A single histidine, the only one in its chain, sits on a strand among aromatic and aliphatic side chains in the target, a DUF424 domain-containing protein. The binder is an antibody Fv, numbered sequentially along each chain. All structures here are predictions, and every gain or loss in binding is a model's judgment of them rather than a measurement.

Target: MQFACKIYKGEEILLAVCDKDLLGKKLKYNNFIFEIKESFYFDKFVDENEIKSLLKEATIINLVGNNIAKLAEKLKYIQKKDIIIIEGIAHVQIYKI

Starting design: VH: QVQLVQSGAEVKKPGASVKVSCKASGYTFTIPGISWVRQAPGQGLEWMGVIYFDGLTLYAQKLQGRVTMTTDTSTSTAYMELRSLRSDDTAVYYCARVRYPGLDVWGQGTTVTVSS VL: DIQMTQSPSSLSASVGDRVTITCRASEDISSRLSWYQQKPGKAPKLLIYAAKQLHTGVPSRFSGSGSGTDFTLTISSLQPEDFATYYCQQGYGTWTFGQGTKLEIK

Here is the predicted structure of the unmutated complex.
Amino acid sequence: MQFACKIYKGEEILLAVCDKDLLGKKLKYNNFIFEIKESFYFDKFVDENEIKSLLKEATIINLVGNNIAKLAEKLKYIQKKDIIIIEGIAHVQIYKI
Amino acid sequence: QVQLVQSGAEVKKPGASVKVSCKASGYTFTIPGISWVRQAPGQGLEWMGVIYFDGLTLYAQKLQGRVTMTTDTSTSTAYMELRSLRSDDTAVYYCARVRYPGLDVWGQGTTVTVSS
Amino acid sequence: DIQMTQSPSSLSASVGDRVTITCRASEDISSRLSWYQQKPGKAPKLLIYAAKQLHTGVPSRFSGSGSGTDFTLTISSLQPEDFATYYCQQGYGTWTFGQGTKLEIK
């Protein structure tokens, strides 16, 4: 299973991840369009082992996709209540504490 | 040091719109979210919504359809626009930085008065 | 929509007293609970995040406890500068504040 990801390093370490097939898709949410932008989510494709390593280092997690959300939940980084569903697609943004 | 500086007080008539600005300094503006919270005279805090770095916006249900939150990264500024103003929209409007599951840095507040 | 109910809505206390304020969520919010202090005419200040974590610069007489639905803010020895209104806030998805607790001198 491959994911698109991009890492933002500064005061915090933000890991942006989306399911590979979602790049560039547009979703309607509350009468607004949410675009899953390559410029935000994509620097490289990674597998599950790489995602596990990146999740350990990140301080902020931004996830879009049912596959990445399921993996993050399995790894205990998120709970179901952290997930917002937009047109059947999971979206998560949280600080790890 | 981290600061959020808001635009000045506004007086509006019912039916008008107001757009409040919130300029950030002292941190990487695009990493955390900016939330907006208002407080009517003598009342508690009311969460209005949030805009995150990826462009996702979430609004309080009662304000859905009347509020728009945006950012301009070139000026490190967040905006909140509230349309179709009513007298019960009279409040102090705060912007605040999302850091944890909380709001760690607050702007000084912007008083918006809606009167006929 | 997660409702937050604070208790009490107001209280009077003396300098040196131990003060406890409670906050109850309408559903399980795990530890995603923050506490704020607000003085008249001022923006709120973050005191506690993640239910128990003291924000930078906040005096150690403040502490938070709880998980799930029931949370407590404690001031171990009240100081003159602690007279204010206190709010809890849940941090899932769309956020909500409690109605506030006004802490007054005697």

Binder residues are marked heavy or light, and all others belong to the target. The starting design is the first working design.

Problem: What happens with heavy L56F, heavy R99F and light D28G? Heavy Leu56 packs against the target's Phe34 and His91, heavy Arg99 forms salt bridges with Glu11 and Glu12, and light Asp28 makes a backbone hydrogen bond to Lys81.

Solution: The mutant is expected to be a much weaker binder. It cannot be placed reliably on the target, so its contacts are unknown. Lost charge pairing or crowding near His91 could be responsible.

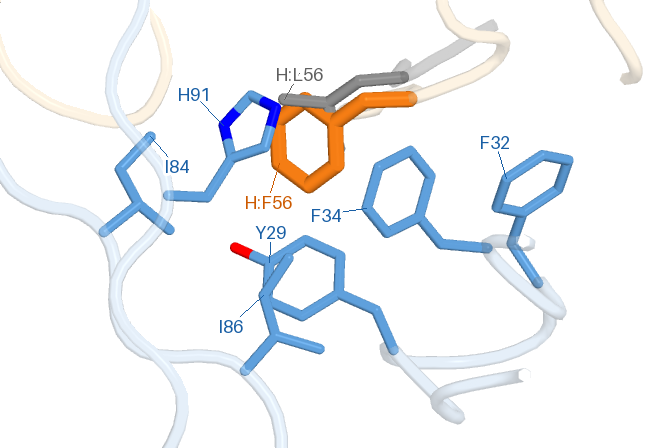
Heavy L56F near Phe34 and His91, with the old side chain in gray, the new one in orange and target residues in blue. Throughout, dashed lines are the polar contacts of just the one model drawn; the description keeps to bonds found in a majority of the models.

Problem: How do heavy D54F and light Y92K fare? Heavy Asp54 lies against Phe34 and Phe40 and hydrogen-bonds to Tyr41, Asn62 and His91. Light Tyr92 hydrogen-bonds to Gln79 and rests on Lys81 and Asp82.

Solution: A large predicted loss follows, with no trustworthy binding mode. Phenylalanine cannot replace aspartate's hydrogen bonds, and the lysine may be repelled by Lys81.

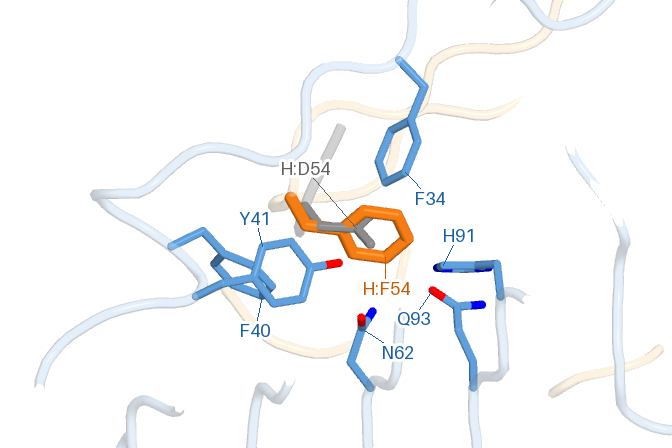
Heavy D54F with the target's Tyr41, Asn62 and His91.

Problem: What about heavy L56R with heavy Y100L? The leucine contacts Phe34 and His91, while the tyrosine only grazes Tyr95.

Solution: The pair is predicted to diminish binding sharply, and the pose is uncertain. Burying a charge in a largely nonpolar patch is a plausible cause, though neither change is tested alone.

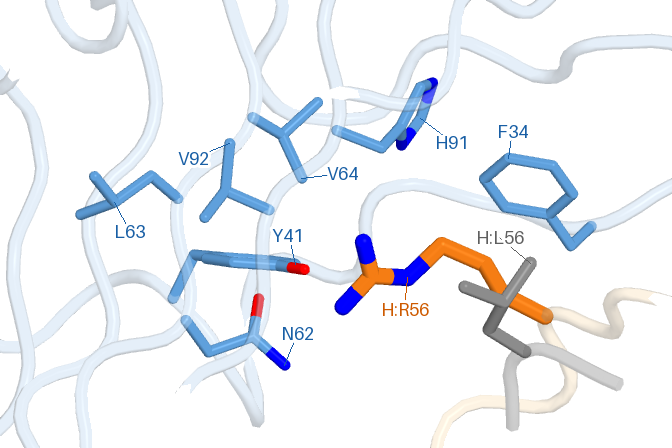
Heavy L56R near the target's Phe34 and His91.

Problem: What comes of heavy I31L, light S30L and light R32L? Heavy Ile31 touches Tyr8, light Ser30 brushes Gln79, and light Arg32 pairs with Asp82 while leaning on Ile94.

Solution: This is a far poorer predicted binder, without a dependable pose. Two leucines facing a polar, charged edge of the target may be costly.

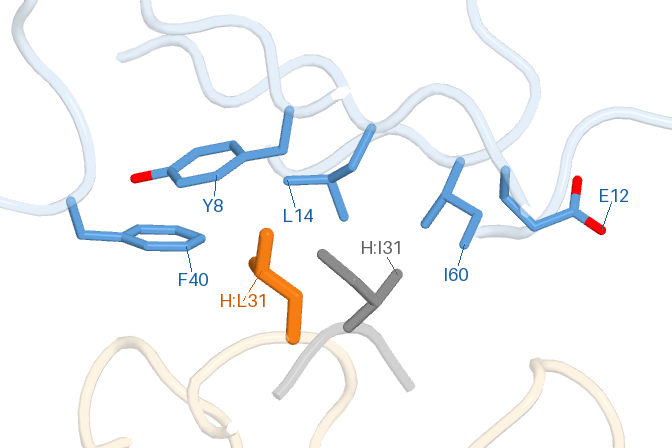
Heavy I31L beside the target's Tyr8, Leu14 and Phe40.

Problem: What do heavy F53M and light S30D do? The phenylalanine sits against Tyr8 and Phe40, and the serine hardly reaches Gln79.

Solution: They give a predicted gain, and the mutant becomes the working design. Heavy Met53 keeps the Phe40 contact, and light Asp30 hydrogen-bonds to Gln79. Heavy Pro32 and Tyr100 settle against Tyr95, although heavy Arg99 loses its bridge to Glu11. The new hydrogen bond or methionine's flexibility may help, but their effects cannot be separated.

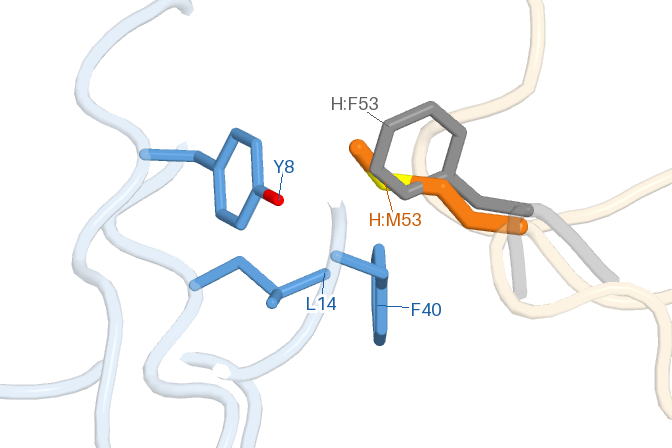
Heavy F53M with the target's Tyr8, Leu14 and Phe40.

Problem: How does the design respond to heavy M53F, light D30N and light R32Y? The old residues pack on Phe40, hydrogen-bond to Gln79 and pair with Asp82, respectively.

Solution: It is far inferior by the score, and no reliable pose emerges. Removing two charges from the light loop may matter, but the returning phenylalanine could also contribute.

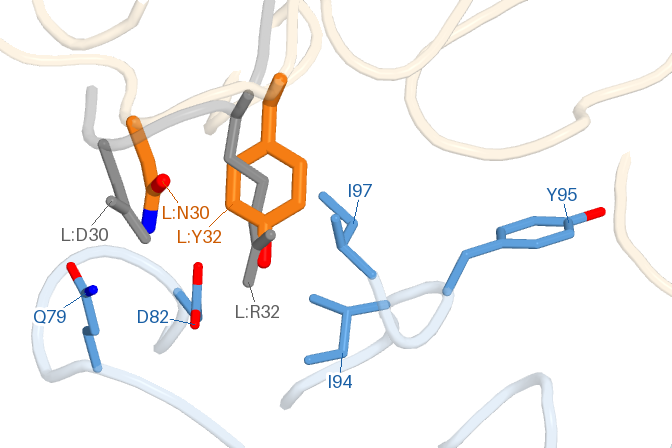
Light R32Y and light D30N near the target's Gln79 and Asp82.

Problem: What is the effect of heavy G26Y and light S31A, where neither old residue has a lasting contact with the target?

Solution: Predicted binding is about the same, and the working design stays. Neither new side chain engages the target, which probably explains the indifference. Heavy Tyr100 slips off Tyr95 at no evident cost.

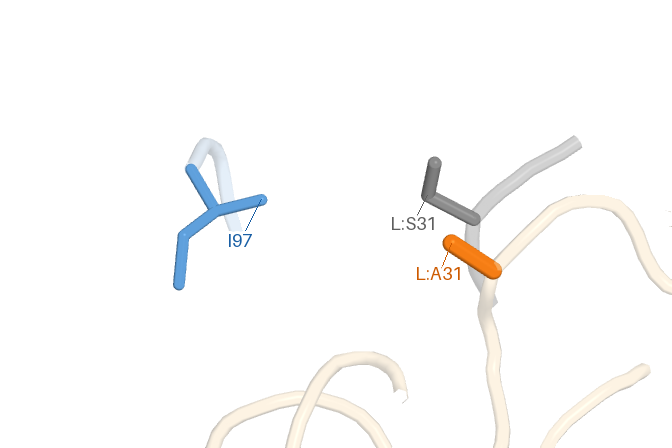
Light S31A with the target's Ile97.

Problem: What does heavy P101N do alone? The proline makes only glancing contact with Tyr95.

Solution: It is predicted to boost binding and is carried forward. Heavy Asn101 packs against Tyr95 and hydrogen-bonds to its backbone, which proline has no donor to do. Heavy Arg99 regains Glu11, while the contacts of heavy Pro32 with Tyr95 and heavy Asp54 with Asn62 lapse. A closer fit to the Tyr95 strand is the likely benefit.

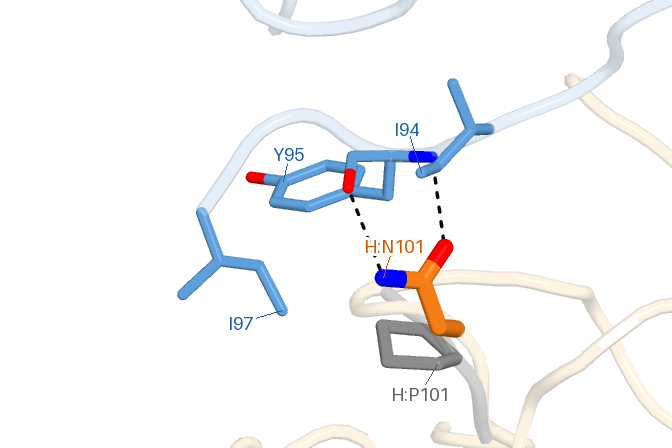
Heavy P101N beside the target's Ile94, Tyr95 and Ile97.

Problem: What follows from heavy G33D, heavy T57P and light Y92D? The glycine has no steady partner, the threonine skims Tyr29, and the tyrosine contacts Gln79, Lys81 and Asp82.

Solution: The mutant is expected to be a much stronger binder and becomes the working design. Heavy Asp33 hydrogen-bonds to Gln93 and Tyr95, and heavy Pro57 rests on the target's Phe32. Light Asp92 forms a salt bridge with Lys81, despite the like charge of Asp82 nearby. Heavy Thr28, Phe29 and Tyr52 pick up Gly10, Lys9 and His91, respectively. Together these seem to outweigh losses that include the hydrogen bond from heavy Asn101 and the bridge from light Glu27 to Lys81.

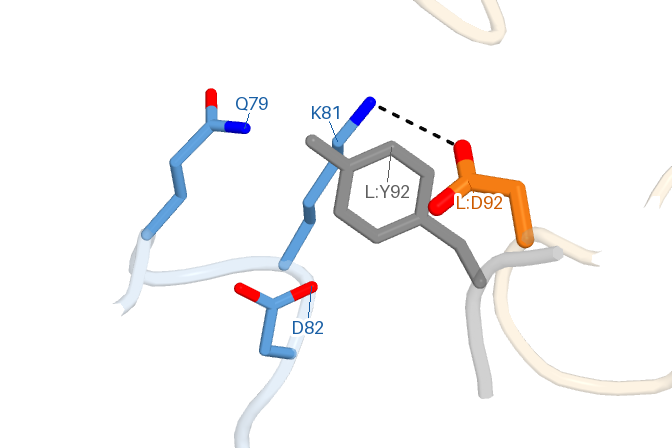
Light Y92D with the target's Gln79, Lys81 and Asp82.

Problem: How do heavy D54F, heavy V98F and light D28W compare? Heavy Asp54 now hydrogen-bonds to Tyr41, Asn62 and His91, heavy Val98 lies on Tyr95, and light Asp28 scarcely meets Lys81.

Solution: The predicted loss is large. Heavy Phe54 packs against Phe40, Asn62 and Gln93 but makes none of those hydrogen bonds, and heavy Tyr52 loses His91 and Gln93. Heavy Phe98 bonds to Tyr95 through the backbone, and light Trp28 finds no partner. Both mutants carrying heavy D54F fare badly, suggesting that this pocket needs a small polar group.

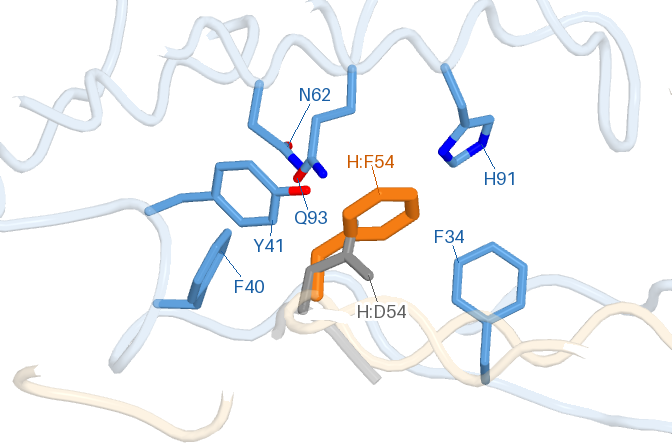
Heavy D54F among the target's Phe40, Tyr41, Asn62, His91 and Gln93.

Problem: What about heavy Y52F, heavy L58F and heavy V98I? The tyrosine covers His91 and Gln93, the leucine touches Tyr29 and Ile84, and the valine contacts Tyr95.

Solution: The mutant is a poorer predicted binder. Heavy Phe52 keeps its partners and adds Ile84, and heavy Ile98 stays on Tyr95, but heavy Phe58 loses Tyr29. Heavy Leu56 also leaves Phe32, and light Asp30 loses its bond to Gln79. The added bulk may shift the fit.

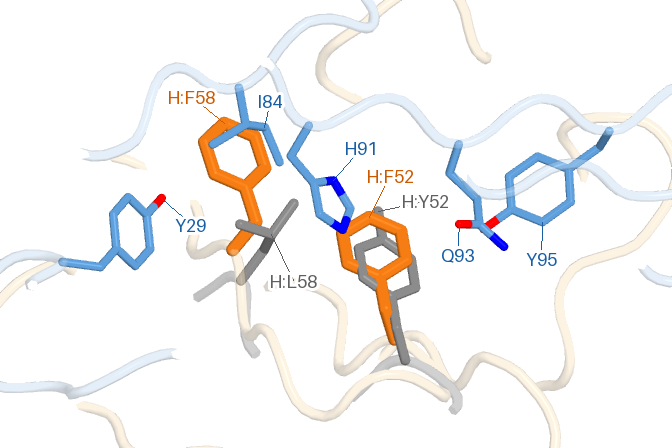
Heavy Y52F and heavy L58F near the target's Tyr29, Ile84, His91 and Gln93.

Problem: What happens when heavy P57L replaces the proline that rests on the target's Phe32?

Solution: Binding is predicted to diminish greatly. The leucine still touches Phe32 and even adds a backbone hydrogen bond to Tyr29, so local contacts do not explain the result. Farther away, heavy Thr28, Phe29 and Asp33 lose packing on Gly10, Lys9 and Tyr95. Proline's rigid backbone may hold the heavy chain in a shape that supports those contacts.

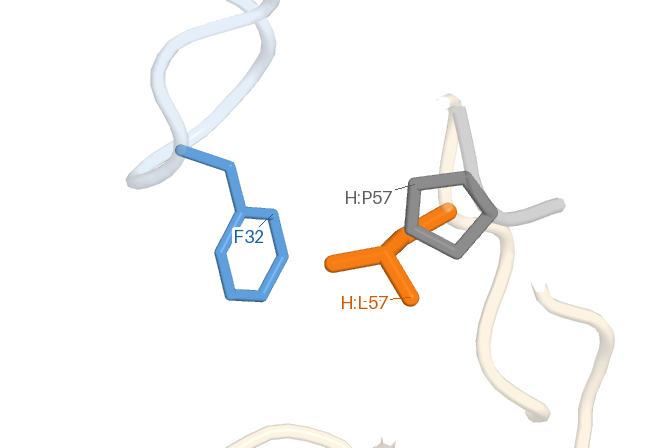
Heavy P57L beside the target's Phe32.

Problem: What is the result of heavy Y52T, which changes the ring lying over His91 and Gln93?

Solution: The mutant is expected to be a far weaker binder. Threonine makes no steady contact, and heavy Leu56 loses Phe32. Since phenylalanine preserves the local packing, the reach and flat face of a ring appear to be what threonine lacks.

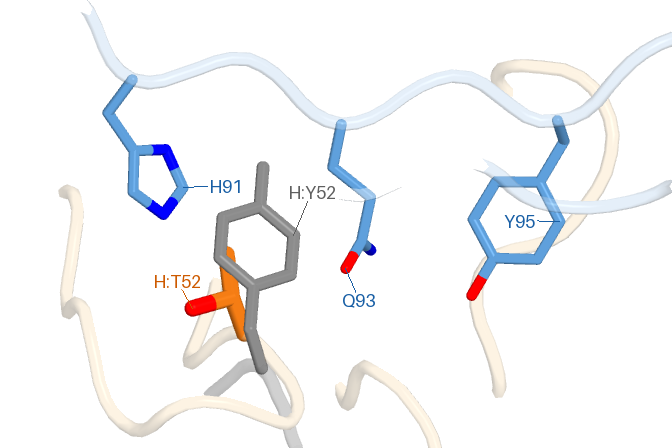
Heavy Y52T with the target's His91, Gln93 and Tyr95.

Problem: How do heavy P57V, heavy R99S and light I29R fare? The proline touches Phe32, the arginine bridges Glu11 and Glu12, and the isoleucine just reaches Lys81.

Solution: They are much inferior by the score. Heavy Val57 keeps Phe32, but heavy Ser99 merely grazes Tyr95 and light Arg29 engages nothing. Heavy Tyr100 gains a hydrogen bond to Glu12, probably too little to offset the missing salt bridges and proline.

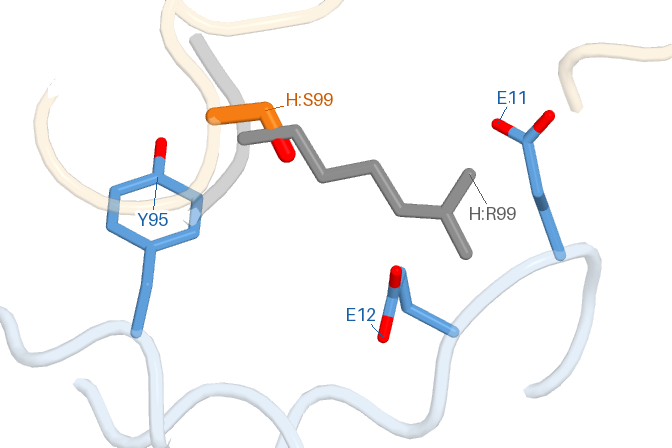
Heavy R99S near the target's Glu11, Glu12 and Tyr95.

Problem: What do heavy R99S, heavy Y100F and light R32N produce? Heavy Arg99 pairs with the two glutamates, heavy Tyr100 brushes Tyr95 and Ile97, and light Arg32 pairs with Asp82 while lying near the like-charged Lys81.

Solution: They produce a steep predicted loss. Heavy Phe100 packs against Lys96 and Ile97, but heavy Ser99 and light Asn32 hardly touch the target. The extra nonpolar contact apparently cannot replace salt bridges at two separate patches.

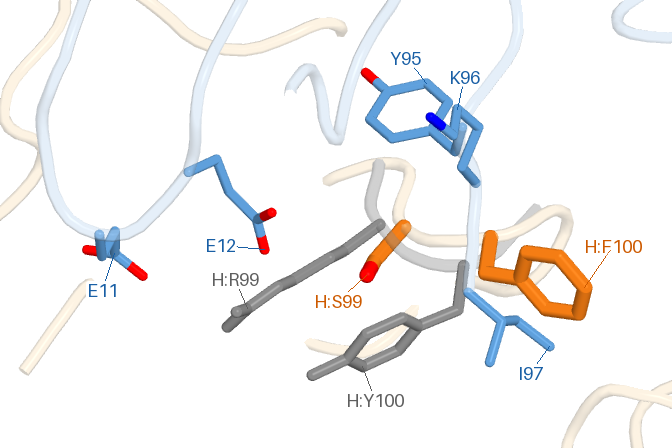
Heavy Y100F and heavy R99S with the target's Glu11, Glu12, Lys96 and Ile97.

Problem: What comes of heavy L56M, heavy R99Y and light D92R? The leucine nestles among Tyr29, Phe32, Phe34, Ile86 and His91, the arginine bridges Glu11 and Glu12, and the aspartate pairs with Lys81.

Solution: This is a much poorer predicted binder. Heavy Met56 keeps all those neighbours except Phe32, heavy Tyr99 barely reaches Glu12, and light Arg92 puts positive charge beside Lys81. The disrupted charge pairing is the likelier cause.

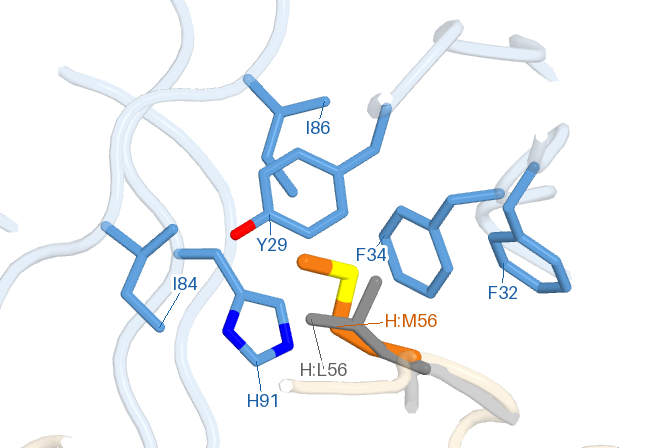
Heavy L56M among the target's Tyr29, Phe32, Phe34, Ile86 and His91.

The best design overall carries heavy G33D, F53M, T57P and P101N with light S30D and Y92D. It has a confidently modelled interface and is expected to be a far stronger binder than the start.

Final design: VH: QVQLVQSGAEVKKPGASVKVSCKASGYTFTIPDISWVRQAPGQGLEWMGVIYMDGLPLYAQKLQGRVTMTTDTSTSTAYMELRSLRSDDTAVYYCARVRYNGLDVWGQGTTVTVSS VL: DIQMTQSPSSLSASVGDRVTITCRASEDIDSRLSWYQQKPGKAPKLLIYAAKQLHTGVPSRFSGSGSGTDFTLTISSLQPEDFATYYCQQGDGTWTFGQGTKLEIK

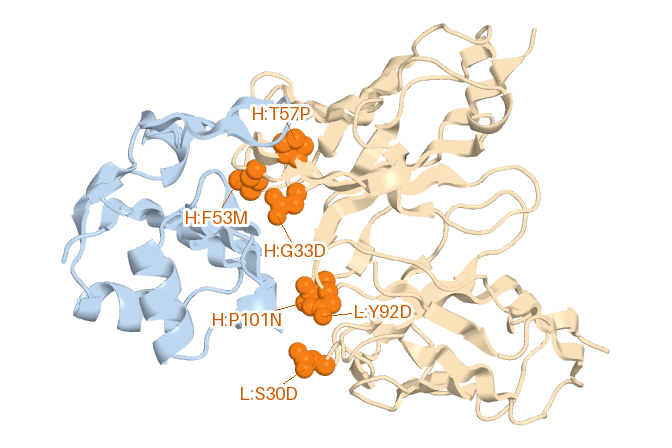
The whole final complex, with the target in pale blue, the binder in pale orange and side chains that differ from the start as orange spheres.

Around the target's His91, the predictions favor a ring at heavy 52, a hydrogen-bonding aspartate at heavy 54 and proline at heavy 57. Leucines at heavy 56 and 58 and methionine at heavy 53 cover the neighbouring nonpolar surface. Along Gln93 and Tyr95, they favor small polar side chains, aspartate at heavy 33 and asparagine at heavy 101.

They also favor matched charges: arginines at heavy 97 and 99 for the Glu11 and Glu12 loop, arginine at light 32 for Asp82, and aspartates at light 30 and 92 for Lys81, with light 30 also reaching Gln79.

The clearest things to avoid, each predicted to be costly alone, are shrinking heavy Tyr52 to threonine and trading heavy Pro57 for leucine. Evidence from combined changes also argues against a ring at heavy 54, removing heavy Arg99 or light Arg32, and placing positive charge at light 92.